The target is Tail protein: MEGEGIMAIEQIPLRAVPAQTVQVTLAGQPVTLYLRQLGGRQYLSASWAGQVLCDTVLMVNRSAILRVPYTGFIGDIAVNDTQGDEAPDYTGWGSRWQLLFNSEA

The starting nanobody, numbered sequentially along its chain: EVQLVESGGRLVRTGGSLRLSCAASGFTISNYNFGWFRQAPGKEREVVAAISSSGNITWHADFVKGRFTISRDNAKNTVYLQMNSLKPEDTAVYYCAAKKGGSDFFDDDDYGYWGQGTQVTVSS

This is the structural model for those sequences.
Amino acid sequence: MEGEGIMAIEQIPLRAVPAQTVQVTLAGQPVTLYLRQLGGRQYLSASWAGQVLCDTVLMVNRSAILRVPYTGFIGDIAVNDTQGDEAPDYTGWGSRWQLLFNSEA
Amino acid sequence: EVQLVESGGRLVRTGGSLRLSCAASGFTISNYNFGWFRQAPGKEREVVAAISSSGNITWHADFVKGRFTISRDNAKNTVYLQMNSLKPEDTAVYYCAAKKGGSDFFDDDDYGYWGQGTQVTVSS
Repeated sequence: MEGEGIMAIEQIPLRAVPAQTVQVTLAGQPVTLYLRQLGGRQYLSASWAGQVLCDTVLMVNRSAILRVPYTGFIGDIAVNDTQGDEAPDYTGWGSRWQLLFNSEA
Repeated sequence: EVQLVESGGRLVRTGGSLRLSCAASGFTISNYNFGWFRQAPGKEREVVAAISSSGNITWHADFVKGRFTISRDNAKNTVYLQMNSLKPEDTAVYYCAAKKGGSDFFDDDDYGYWGQGTQVTVSS
């Protein structure tokens, strides 16, 4: 019997491309994510409700990215390397590297 | 037997609205991600919208953004696509599909269960 616990952490859908704009709703909150690769590193910009949540933040493994107290945004985003402890490369989005949304963060 | 059955497709005029339903039987949808796909004649099937198992993450393709809304009601074992401001370009067979787990809403090869489709036709 599979557990019926709350799925507080889920994967944000990404394509394995060097740059992308992803418009997703996270826990009822419409967010625009802009990811791009520069010098072998992935960077994230995010906005919600006309607010900048982050602007050109270097994406590293297992570190909360947004960290936006006082904005009212519920949750946070982090990268998970399923094979080690390395920063994401665009070719591995959706396979080696996952972008996770934690609604209880 | 696991089955997905789409309903709600019909002929509608430009600017109209439809609500598509995807009723699941033979399994409980609570642990499945769902996507709506469409295929127009002579075109490749394309992902329209997707929703995570909890409903906390939804995604919509740019060509339907602001007009279509995916939703789910796990108590009714059903997923929906609300389609507003319909255009002739939206004319297609619409399919719902389910996958368990995984990282990608976009790749139709990752979806293990498929409905047979419902025809949406939008007239000028």

All structures and binding effects here are model predictions, and experiments might show something different.

## Step 1: F106V

F106V weakened predicted binding relative to the starting design, which remained the parent, the best design so far. Phe106, in the binder's CDR3 loop, had rested against Pro13, Leu14 and Arg15 in a target loop, whereas valine reached only Pro13. Both side chains are hydrophobic, so the loss probably came from size and shape: a broad ring can cover a surface that a short, branched group cannot.

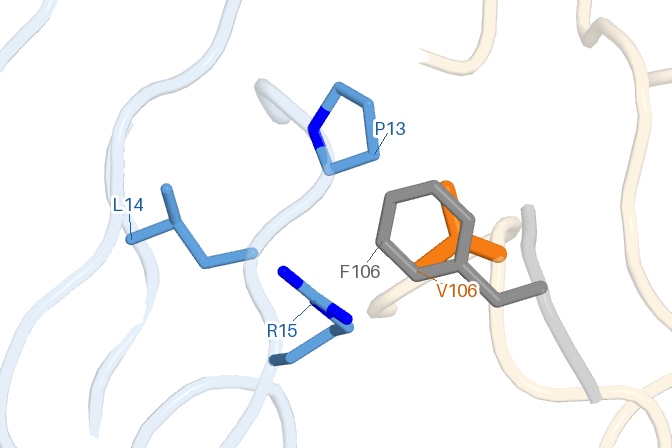
F106V, with the old side chain in gray, the new one in orange, and target Pro13, Leu14 and Arg15 in blue. Dashes in these pictures mark polar contacts in a single prediction; the text follows the consensus of the predictions, so the two can differ.

## Step 2: D104N

With D104N, the nanobody was predicted to rank above the parent as a binder. Neither aspartate nor asparagine at this CDR3 position made lasting contact with the target, so the contacts did not explain the gain. The mutation removed a negative charge while keeping nearly the same shape, which may have altered the loop's conformation or its longer-range electrostatics. Asn104 was carried forward.

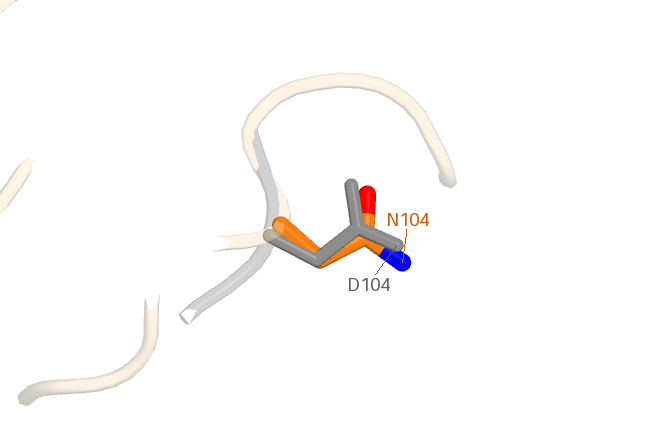
D104N, with no target residue near enough to be drawn.

## Step 3: S52G

The S52G variant was modelled to bind the target far worse than the parent. Ser52, in CDR2, had hydrogen-bonded to target Glu10. Glycine has no side chain and allows the backbone more freedom, so it may have cost the loop both a polar contact and its shape. The variant could not be placed reliably on the target, which left that explanation untested.

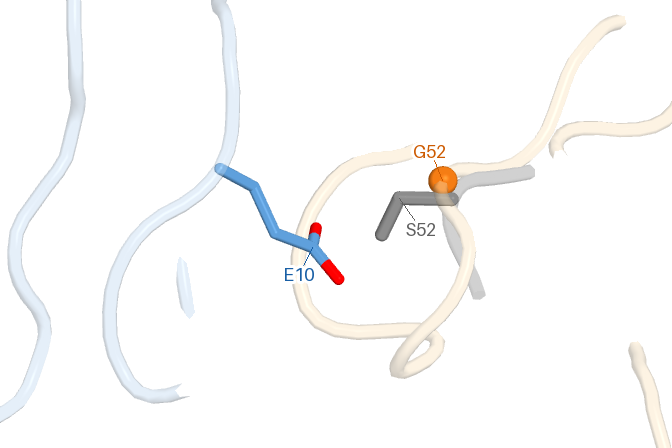
S52G beside target Glu10.

## Step 4: S53N

With S53N in place, the binder appeared in the predictions to match the parent, and the mutation was not kept. Ser53 of CDR2 had hydrogen-bonded to target Glu10 through its backbone and side chain, while asparagine only grazed that residue. These bonds therefore seemed dispensable, perhaps because the binder's neighboring Ser52 and Ser54 also offered donors to the same carboxylate.

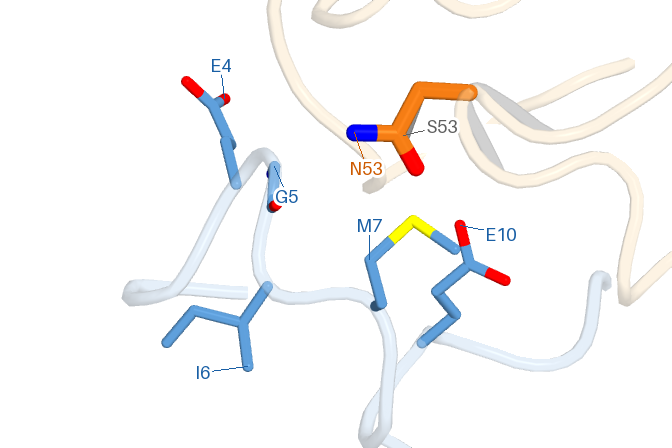
S53N with target Glu4, Gly5, Ile6, Met7 and Glu10.

## Step 5: N56G

In simulations of the complex, the N56G variant bound far less favorably than the parent. This CDR2 position kept its backbone hydrogen bond with target Ala27 but stopped packing against it, and binder Ser53 lost a hydrogen bond to target Glu10. Losing that bond had been tolerated in step 4, so it was an unlikely sole cause. Asparagine may have supported a loop shape that glycine held less well.

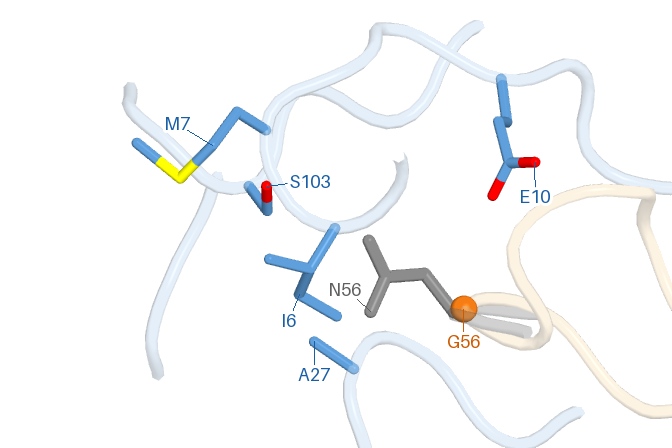
N56G among target Ile6, Met7, Glu10, Ala27 and Ser103.

## Step 6: W59P

W59P greatly weakened predicted binding. In the parent, Trp59 of CDR2 lay against Val24 on a target strand, but the proline variant gave no trustworthy binding arrangement. Proline removes the large aromatic surface, restricts the backbone and lacks an amide hydrogen. This mutation alone could not separate lost hydrophobic packing from a distorted backbone.

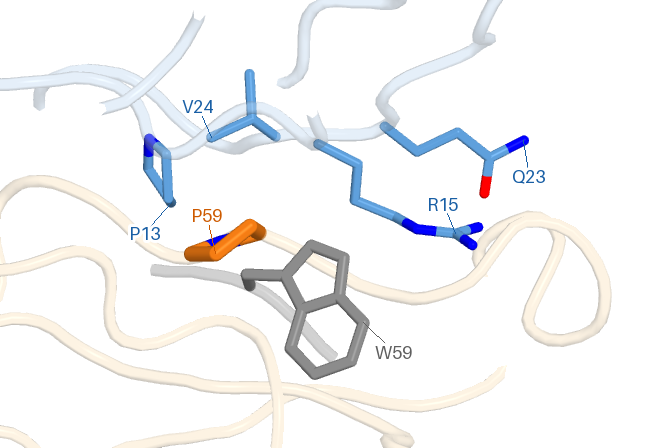
W59P with target Pro13, Arg15, Gln23 and Val24.

## Step 7: F106V

With F106V, now made on the parent carrying Asn104, the nanobody was predicted to rank far below that parent. The phenylalanine had still spanned target Pro13, Leu14 and Arg15, and this time the valine variant could not be positioned with confidence. Whatever Asn104 contributed, it did not seem to make up for losing the ring.

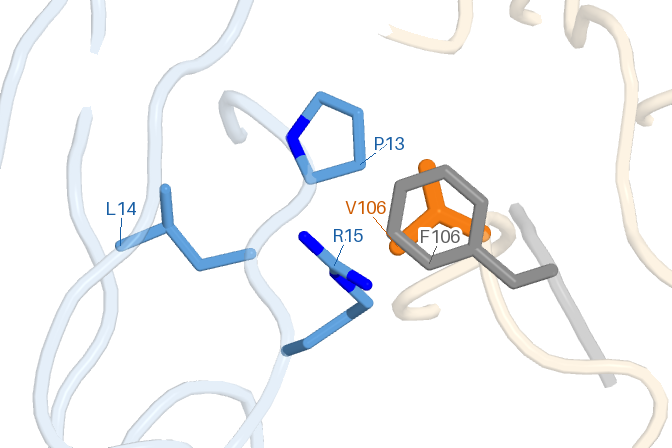
F106V next to target Pro13, Leu14 and Arg15.

## Step 8: S52R

The S52R variant was expected to bind about as well as the parent and was not carried forward. Arginine traded serine's hydrogen bond to target Glu10 for one to the backbone of target Gln11. Binder Ser53 and Ser54 also lost hydrogen bonds to Glu10, while binder Asn56 gained one and gave up its packing on target Ala27. Further along CDR2, Thr58 gained a hydrogen bond to target Thr25, and Trp59 reached target Pro13.

These gains and losses apparently balanced. Taken with S52G, the result suggested that position 52 benefited from a hydrogen-bonding side chain, though its partner could vary.

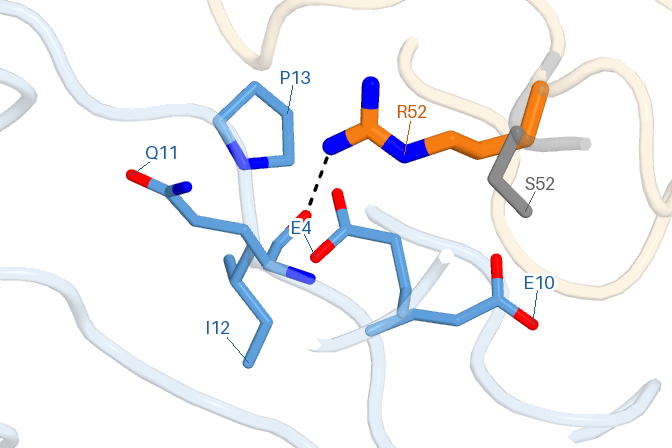
S52R with target Glu4, Glu10, Gln11, Ile12 and Pro13.

## Step 9: F106T

With F106T in place, the modelled binder fell far short of the parent, and no dependable complex emerged. Threonine resembles valine in shape but replaces a methyl group with a hydroxyl. Like valine, it was probably too small to replace the ring's contact with target Pro13, Leu14 and Arg15, and its polarity offered no evident compensation.

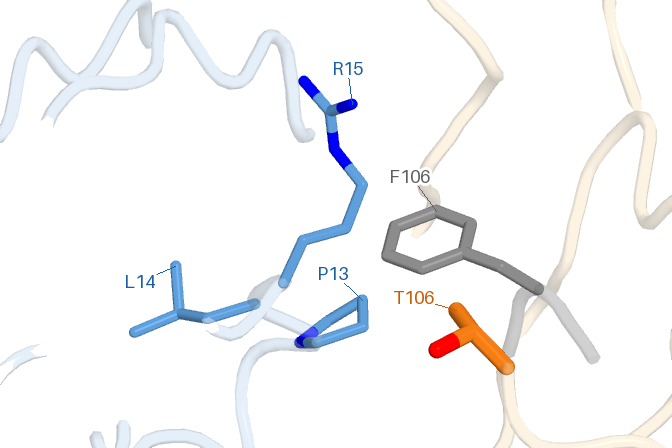
F106T beside target Pro13, Leu14 and Arg15.

## Step 10: N31K

In simulations, the N31K variant bound about as favorably as the parent, which was retained. Asn31 of CDR1 had only brushed Met7 in a target helix, and lysine made no persistent contact. A position at the rim of an interface can often accept a long, charged side chain by leaving it in solvent, as may have happened here.

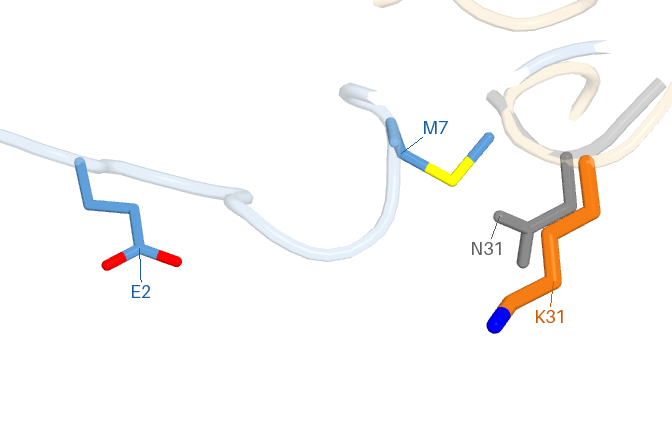
N31K near target Glu2 and Met7.

## Step 11: F105W

F105W improved predicted binding, and the variant became the parent, carrying both Asn104 and Trp105. The old and new rings at this CDR3 position each lay against target Pro13, a common pairing because proline stacks well on aromatic faces. Nearby, binder Ser103 gained a backbone-to-backbone hydrogen bond with target Leu14, while binder Asn56 lost its packing on target Ala27. The larger indole may have seated CDR3 so that the backbones could pair.

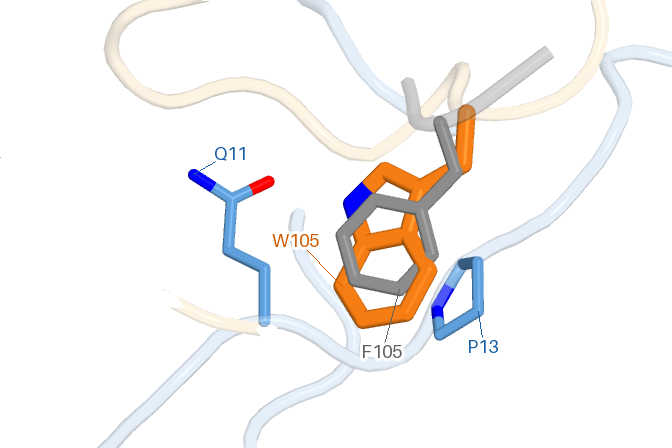
F105W with target Gln11 and Pro13.

## Step 12: F106V

With F106V made next to Trp105, the nanobody ranked below the parent in predicted binding. Valine kept the contact with target Pro13 but lost Leu14 and Arg15. Binder Ser103 gave up its backbone bond with target Leu14, instead packing against target Gly94 and hydrogen-bonding to its backbone, and binder Ser54 met target Met7. These new contacts did not appear to repay the loss of the ring.

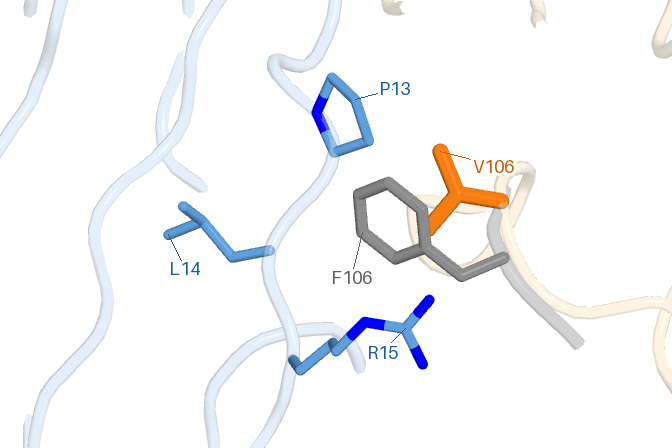
F106V alongside target Pro13, Leu14 and Arg15.

## Step 13: G102S

The G102S variant was computed to bind the target worse than the parent. Glycine and serine at this CDR3 position both made only glancing contact with target Gln11, but the adjacent binder Ser103 lost its backbone bond with target Leu14. Glycine can adopt backbone angles that are costly for other residues, and the loop may have needed that freedom to present its neighbor.

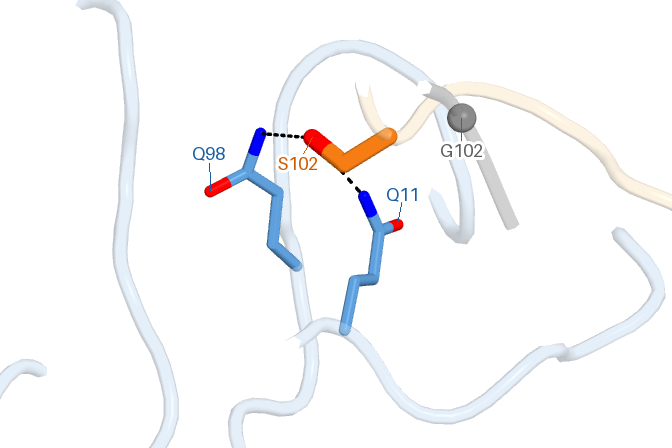
G102S near target Gln11 and Gln98.

## Step 14: N56W

With N56W in place, the binder was predicted to underperform the parent by a wide margin. Tryptophan kept the backbone bond with target Ala27 and added packing against it, while binder Ser53 lost its backbone bond to target Glu10. These modest changes did not explain so large a drop. Since both glycine and tryptophan fared badly, asparagine's size and polarity may have suited this turn of CDR2.

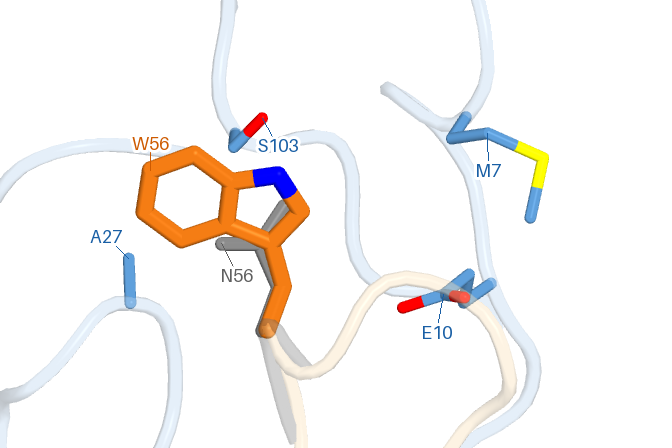
N56W among target Met7, Glu10, Ala27 and Ser103.

## Step 15: W59S

In simulations of the complex, the W59S variant bound far less favorably than the parent, and its placement was uncertain. Serine lacks proline's backbone restrictions, yet it too carried a heavy cost. The simplest inference was that both mutations suffered from losing the indole, which had covered target Val24 and may also have braced CDR2.

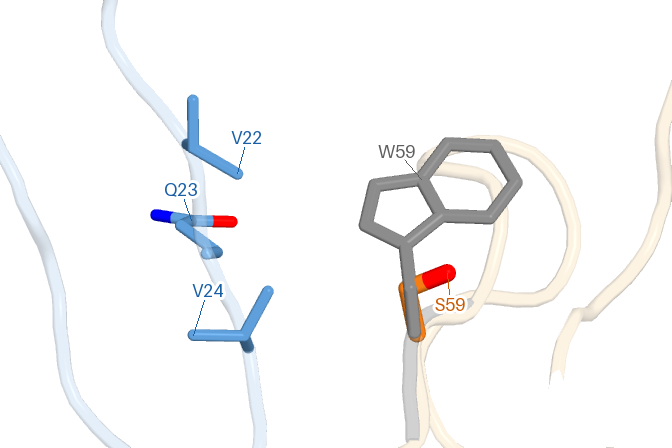
W59S laid onto the parent's pose, with target Val22, Gln23 and Val24.

## Step 16: S103R

S103R sharply weakened predicted binding, so the parent stood. Binder Ser103 had nestled against target Pro13 and paired its backbone with target Leu14. Arginine lost these contacts and only skimmed target Gln11 and Gly94, although binder Asn56 regained packing on target Ala27. The long, charged side chain probably did not fit where CDR3 ran so close to the target.

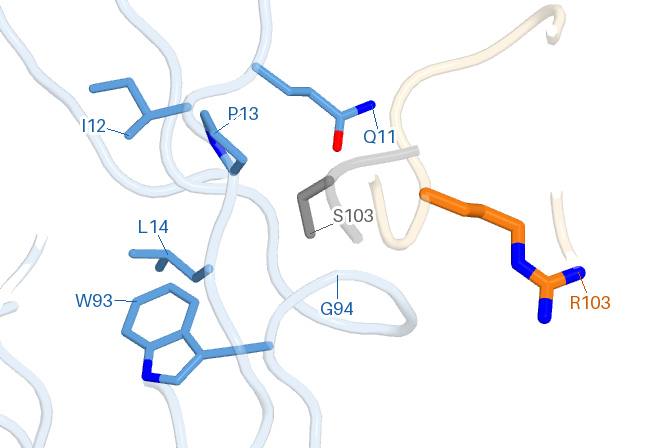
S103R with target Gln11, Ile12, Pro13, Leu14, Trp93 and Gly94.

## The resulting design

The best design carried D104N and F105W and was predicted to bind far better than the start, with moderate confidence in its modelled interface.

Its sequence: EVQLVESGGRLVRTGGSLRLSCAASGFTISNYNFGWFRQAPGKEREVVAAISSSGNITWHADFVKGRFTISRDNAKNTVYLQMNSLKPEDTAVYYCAAKKGGSNWFDDDDYGYWGQGTQVTVSS

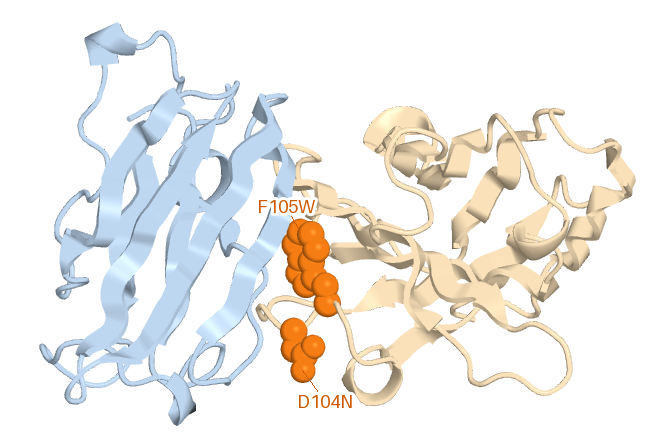
The whole final complex, with the target in pale blue, the binder in pale orange, and the D104N and F105W side chains as orange spheres.

In CDR3, the predictions favored aromatic side chains over the target loop from Pro13 to Arg15: tryptophan at 105 and phenylalanine at 106. They also favored the small Gly102 and Ser103, which appeared to permit backbone pairing with target Leu14, and asparagine over aspartate at 104.

In CDR2, they favored hydrogen-bond donors at 52 to 54 around target Glu10, with some latitude at 52 and 53, along with asparagine at 56 and tryptophan at 59 over target Val24. Binder Ile57 packed against target Glu10, Ile12, Leu26 and Phe101, binder Thr58 paired backbones with target Thr25, and framework Lys65 hydrogen-bonded to target Gln23, though none of these binder residues, nor Ser54, was varied.

The predictions argued against shrinking the binder's aromatics at 59 and 106, placing glycine at 52 or 56, and adding bulk at 56, 102 or 103.